Changing a minibinder against a Spore coat protein U domain

The target is a Spore coat protein U domain-containing protein from Gammaproteobacteria.

Target sequence: MVFSCEVGAKNISVCLTSTGSVKYLFGTRDNIERQLSSPIFSSAACSGGGVSRVRFKTGNTSYVVYDVMCNSYRINDTLWSKSESAGVMVLNGDKVQVKTVCTDFDDSLFGINTALLPSTIEKEDFDHELP

Starting binder: GVPKVPFNADKEIFVLRLLKKVAKDPNSRTIRVKLSDVLSRFKSPEEFYRYVEYYLFEEYPDLYGKVSVELLPD

In silico complex, binder last:
Amino acid sequence: MVFSCEVGAKNISVCLTSTGSVKYLFGTRDNIERQLSSPIFSSAACSGGGVSRVRFKTGNTSYVVYDVMCNSYRINDTLWSKSESAGVMVLNGDKVQVKTVCTDFDDSLFGINTALLPSTIEKEDFDHELP
Amino acid sequence: GVPKVPFNADKEIFVLRLLKKVAKDPNSRTIRVKLSDVLSRFKSPEEFYRYVEYYLFEEYPDLYGKVSVELLPD
Repeated sequence: MVFSCEVGAKNISVCLTSTGSVKYLFGTRDNIERQLSSPIFSSAACSGGGVSRVRFKTGNTSYVVYDVMCNSYRINDTLWSKSESAGVMVLNGDKVQVKTVCTDFDDSLFGINTALLPSTIEKEDFDHELP
Repeated sequence: GVPKVPFNADKEIFVLRLLKKVAKDPNSRTIRVKLSDVLSRFKSPEEFYRYVEYYLFEEYPDLYGKVSVELLPD
């Protein structure tokens, strides 16, 4: 399991199959509502942290699984408050239509495990205009 | 200074989440994490320790040298 989280009563998952395919899955245990392949990876540093993204495209729509931790507000001379989240963004072209945040974030969720991604995964430049 | 580690966003986020939790705990300066979670992301416990040390130095300098790690079995 590269990534898994709850969004309300449903789940978002990124899985590595036995044949080496990476797939996006959305739904419940009994009803997979969406399944996509052909992942595109990007990552970047931010102030005091980093961001990882795995994008899955279907037509002009993108499903971008994300994991982020960056500085938010300075607390004192040596310490920043850190903002963190994970989830999925749904894009139409370059426009964010929906941003969904994992609801089980604090229950041992450690984000996207990129060590499980194939070394041959397609990569793209990180889009700094996305949230 | 502390030797740099290669940039890797998920390794960085993984370590920073653990450090954030330890920094908030008034009673303990011990990172408790499953060995299986470490080895699924890092080549070895030694690699993980290098990331912990580096990010303590960079992001939590007041805690540098004051944090211990406990690798849990499962």

Nothing here was measured in an assay: all structures and effects on binding are a model's predictions.

1. With the starting binder as the reference, what does R17N in its first helix do? Prediction: affinity is expected to fall sharply. Binder R17 forms salt bridges with target D67 and E84 and lies against M69 and F105. With asparagine there, the binder cannot be placed reliably on the target. A short, neutral amide probably cannot span the two acids or offset their charge.

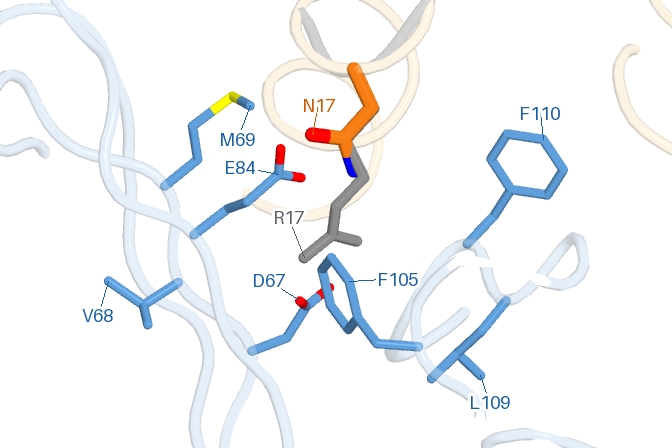
R17N overlaid on the reference pose near target D67, M69, E84 and F105, with the old side chain gray, the new one orange and target residues blue. These views use one predicted model apiece and draw its polar contacts as dashes; the text counts only contacts that most of the models share.

2. How does the binder fare with I13M, one turn earlier in that helix? Prediction: it ranks far lower. Binder I13 nestles against target G50, D67, V68 and M69, whereas the variant has no dependable binding arrangement. Methionine is also hydrophobic, so the compact, branched shape of isoleucine seems to matter.

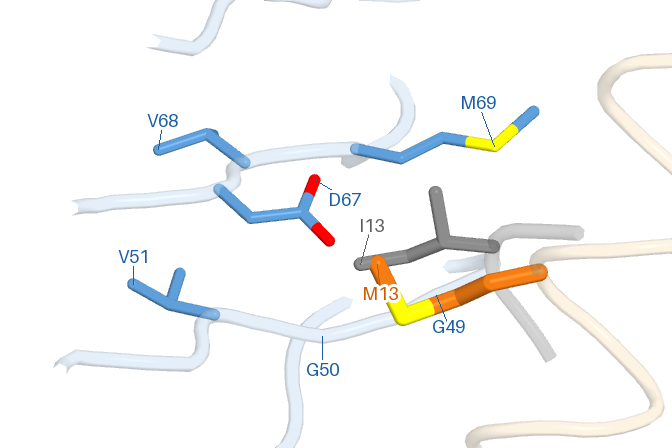
I13M beside target G50, D67, V68 and M69.

3. What happens with I13R at the same binder position? Prediction: the change is expected to hurt badly. The isoleucine's fit against target G50 and D67 through M69 gives way to an uncertain placement. Arginine could in principle pair with target D67, but this step and the previous one suggest that long, flexible side chains suit the site poorly, charged or not.

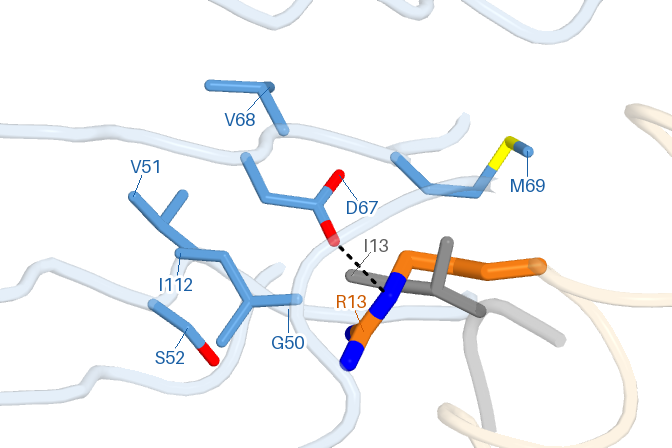
I13R near target G50, S52, D67, V68 and M69.

4. What follows from combining R17F in the binder's first helix with E59K in its third? Prediction: computed affinity drops steeply. In the reference, binder R17 pairs with target D67 and E84, while binder E59 touches target G48 and forms a salt bridge with K82. The variant yields no trustworthy complex. Phenylalanine cannot pair with acids and lysine may repel target K82, but the two effects are not separated here.

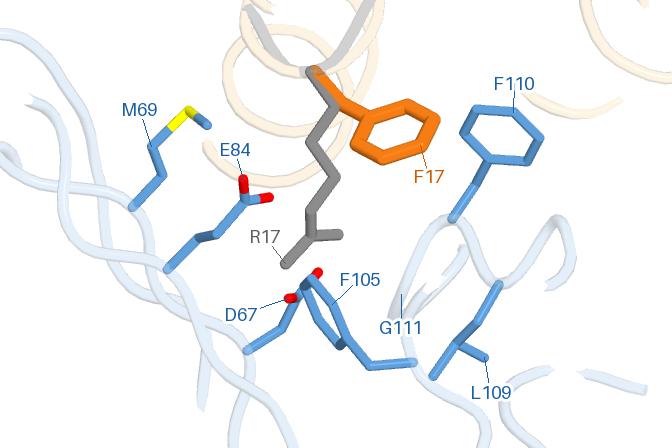
R17F overlaid on the reference pose among target D67, M69, E84 and F105.

5. What is the effect of K20E, further along the binder's first helix? Prediction: it is expected to reduce affinity greatly. Binder K20 donates a hydrogen bond to the backbone of target K82 and forms a salt bridge with target E84. Glutamate can do neither and would bring like charges together, which may be why the variant's position on the target is unresolved.

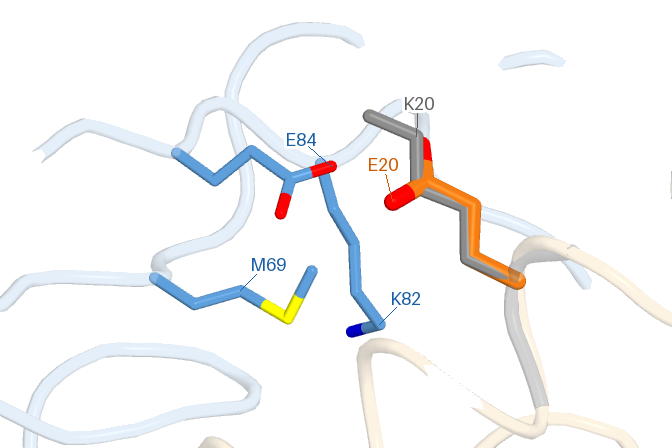
K20E overlaid on the reference pose beside target M69, K82 and E84.

6. How do N8D, in the loop before the binder's first helix, and D37Q, in its second helix, act together? Prediction: they are expected to enhance affinity, and the variant becomes the reference. Binder position 8 only grazes target T114 with either residue. Binder D37 has little contact with target F110, whereas Q37 hydrogen-bonds to the backbone of target D107 and S108 and rests against S108. Glutamine is longer and can donate hydrogen bonds, a plausible source of the gain, although neither change is tested alone.

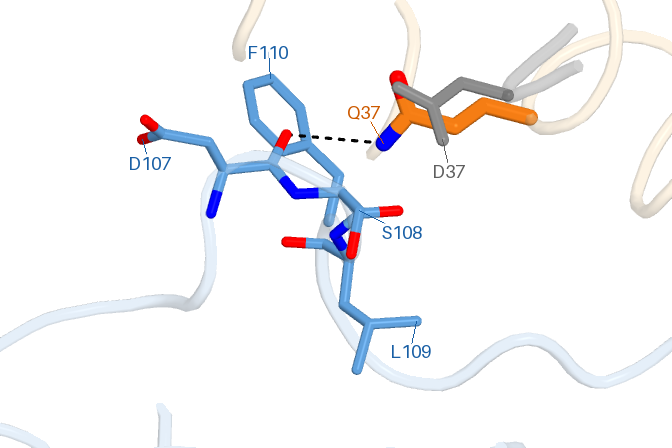
D37Q beside target D107, S108, L109 and F110.

7. What does D10S do near the start of the binder's first helix? Prediction: the modelled interface improves, and the change is carried forward. Binder D10 touches target N113 and T114 and hydrogen-bonds to the T114 backbone. S10 still touches T114 and makes a hydrogen bond with it, while binder E12 loses its bond to the backbone of target G49. A small, neutral hydroxyl may be easier to bury here than a carboxylate, which is costly to strip of water.

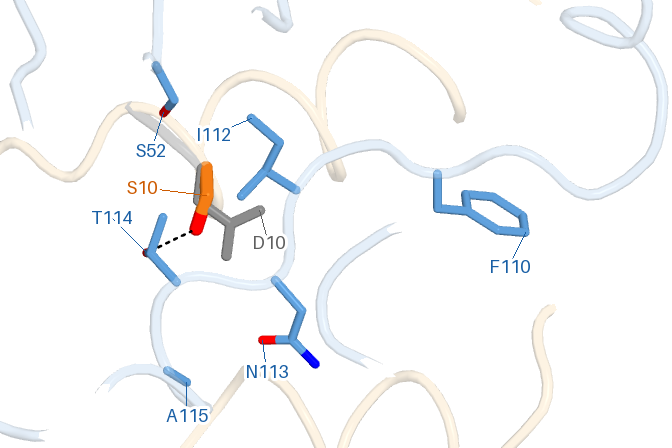
D10S near target I112, N113, T114 and A115.

8. Where does D62I, in the loop after the binder's third helix, leave the design? Prediction: it ranks far below the reference. Binder D62 hydrogen-bonds to target T78, and I62 makes no lasting contact with the target. The change probably trades a useful polar anchor for a hydrophobic group with no partner.

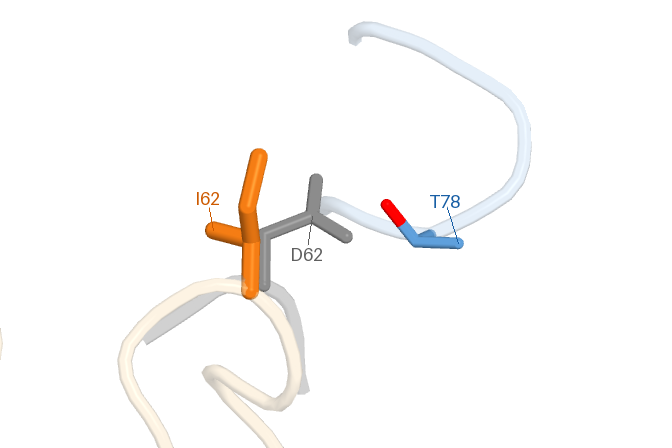
D62I beside target T78.

9. How does A9I, early in the binder's first helix, affect the complex? Prediction: the modelled interface deteriorates severely. Binder A9 sits against target G50, and I9 reaches S43 and A44 as well. Binder S10 gains a bond to the target T114 backbone, but binder F7, I13 and E59 lose contact with target A44, V68 and G48, respectively. The extra bulk appears to push other side chains out of place.

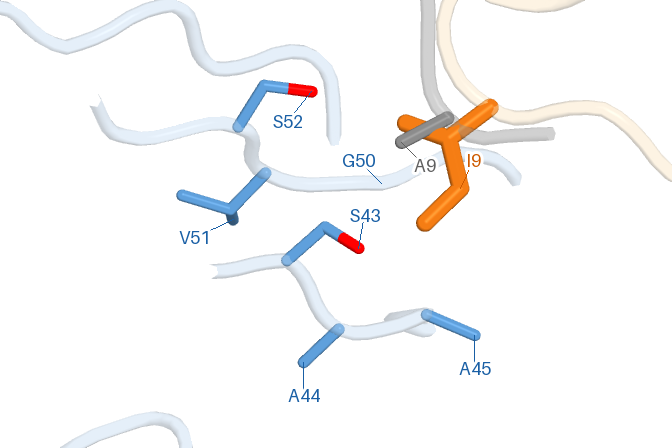
A9I against target S43, A44 and G50.

10. What comes of K20R in the binder's first helix? Prediction: computed affinity falls. Arginine keeps the lysine's bond to the target K82 backbone and its salt bridge with E84, and also leans on both residues. Elsewhere, binder E12 regains its bond to target G49, while binder Y60 loses contact with target K82. The larger charged group may compete with Y60 for room, though the contacts do not settle the cause.

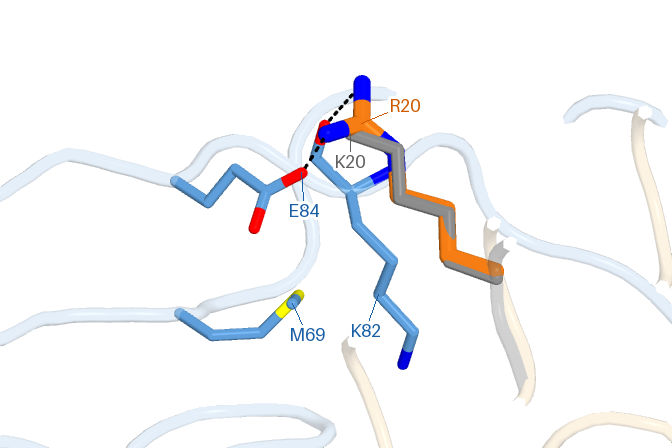
K20R near target M69, K82 and E84.

11. What does A9N do at the start of the same binder helix? Prediction: it is expected to hurt substantially. Alanine fits against target G50, but with asparagine no convincing placement emerges. Since polar and hydrophobic replacements both fare poorly, size is the likely problem: glycine lets the helix approach closely, leaving little room for more than a methyl group.

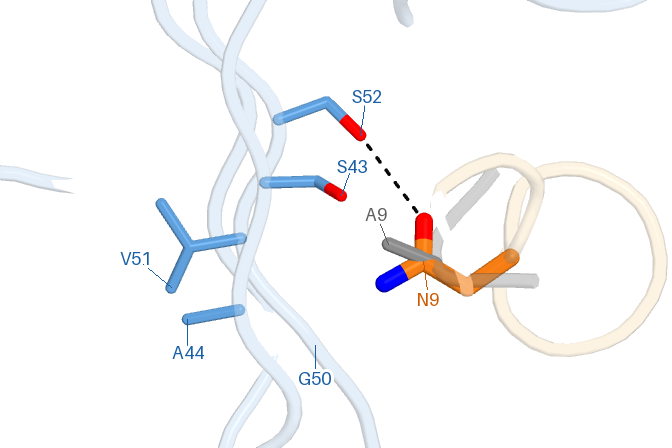
A9N near target S43, A44 and G50.

12. How does the design respond to E12A, also in the binder's first helix? Prediction: computed affinity rises, making this variant the reference. Binder E12 rests on target G49, whereas A12 has no persistent target contact. Meanwhile, binder F7 gains contact with target G50, and binder K20 now lies against target K82. Removing a charged side chain that had already lost its hydrogen bond may let the surrounding interface settle closer.

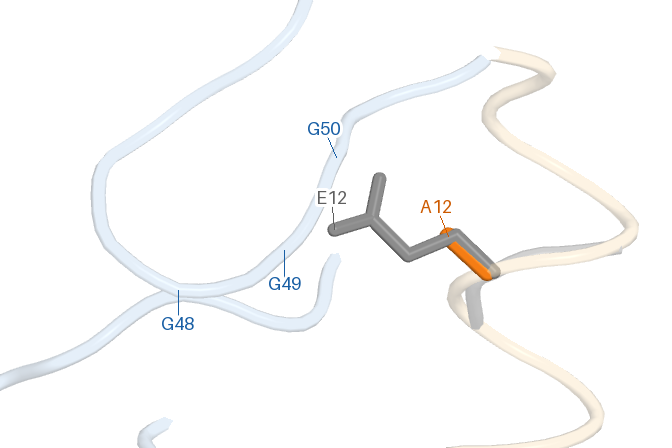
E12A beside target G48, G49 and G50.

13. What happens when F14I and R17P enter the binder's first helix together? Prediction: the pair is expected to reduce affinity drastically. In the reference, binder F14 has no stable target contact, while R17 pairs with target D67 and E84, bonds to the V68 backbone and touches M69 and F105. The variant cannot be positioned with confidence. Proline lacks arginine's reach and charge and tends to break helices, so it is the likelier cause, but F14I may contribute.

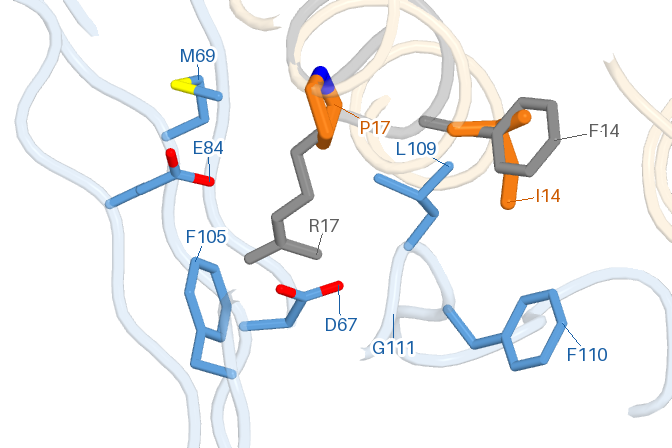
R17P and F14I overlaid on the reference pose near target D67, E84, F105 and F110.

14. What do Y49K and Y51H do in the binder's third helix? Prediction: the ranking is about the same, and the reference stays. Neither position engages the target consistently, before or after, which probably explains the tolerance. Binder F7 loses its contact with target G50 at no evident cost.

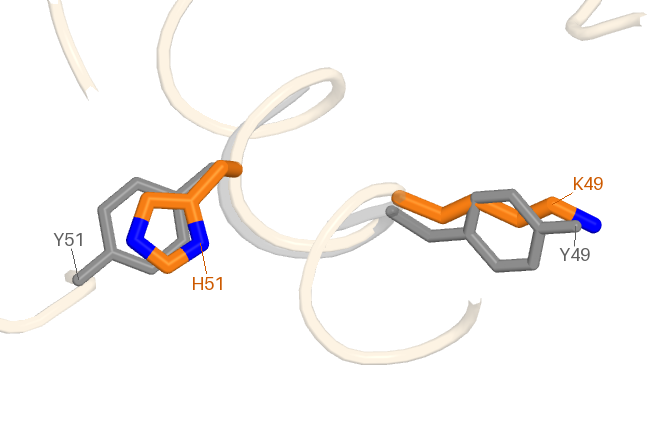
Y49K and Y51H, with no target residue close enough to draw.

15. What is the effect of A23S, late in the binder's first helix? Prediction: computed affinity is essentially unchanged, and the change is not kept. Neither alanine nor serine holds a contact with the target, so the added hydroxyl seems to have no partner there.

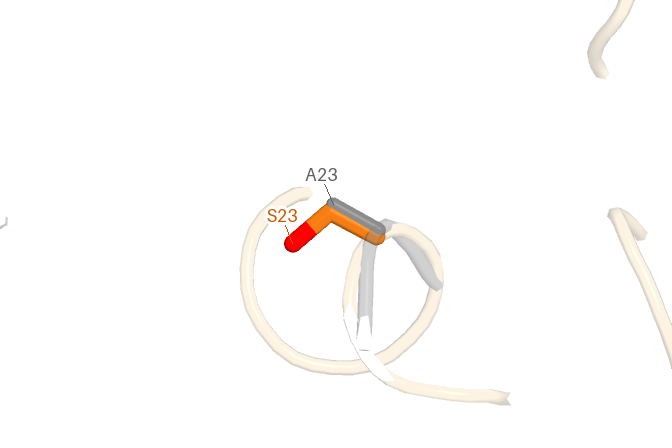
A23S, with no target residue near enough to show.

16. How does the binder fare with E58R in its third helix? Prediction: it ranks about level with the reference, which is retained. Neither side chain keeps in touch with the target, and binder F7 again loses contact with target G50. Unlike its neighbor E59, binder E58 has no charged partner on the target, which may be why reversing its charge matters little.

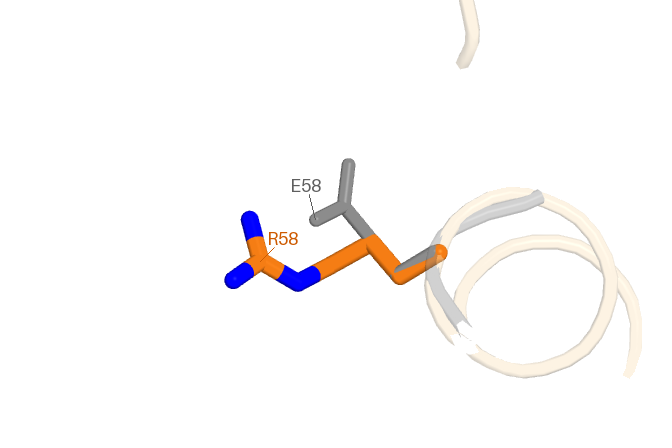
E58R, with no target residue within drawing distance.

The best design overall comes from step 12 and carries N8D, D10S, E12A and D37Q. It ranks far higher than the starting binder, and its interface is predicted with confidence.

Final binder: GVPKVPFDASKAIFVLRLLKKVAKDPNSRTIRVKLSQVLSRFKSPEEFYRYVEYYLFEEYPDLYGKVSVELLPD

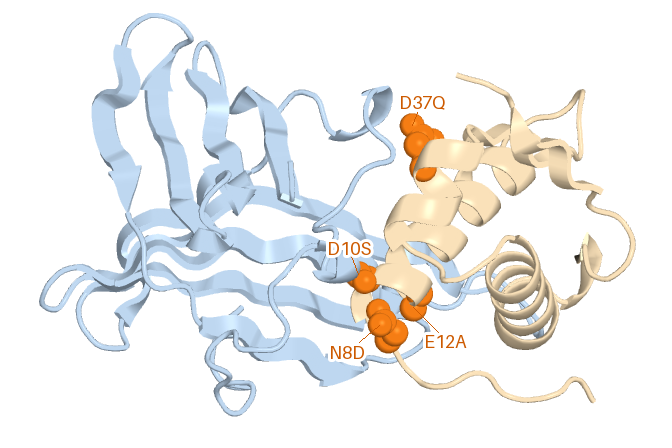
The whole final complex, with the target pale blue, the binder pale orange and the side chains changed by N8D, D10S, E12A and D37Q as orange spheres.

The predictions favor a binder whose first helix carries the core of the interface. They point to a small residue at binder position 9 against target G50, a branched hydrophobic isoleucine at 13 against target V68 and M69, arginine at 17 between target D67 and E84, and lysine at 20 for target E84 and the K82 backbone. Small, neutral residues rank above the original acids at binder positions 10 and 12. Binder F7 and L16 add hydrophobic contact, although neither is varied.

Around that core, the predictions favor keeping binder D62 as a polar partner for target T78. An acid at binder position 59, facing target K82, and glutamine at 37 also look suitable, but both are changed only in pairs, and in the final complex Q37 rests on target F110 without its earlier backbone bonds. Binder positions 23, 49, 51 and 58 tolerate the changes tried, without gain. The binder changes to avoid, on these predictions, are added bulk at 9, long flexible side chains at 13, loss of arginine at 17, glutamate or even arginine at 20, and a hydrophobic residue such as isoleucine at 62.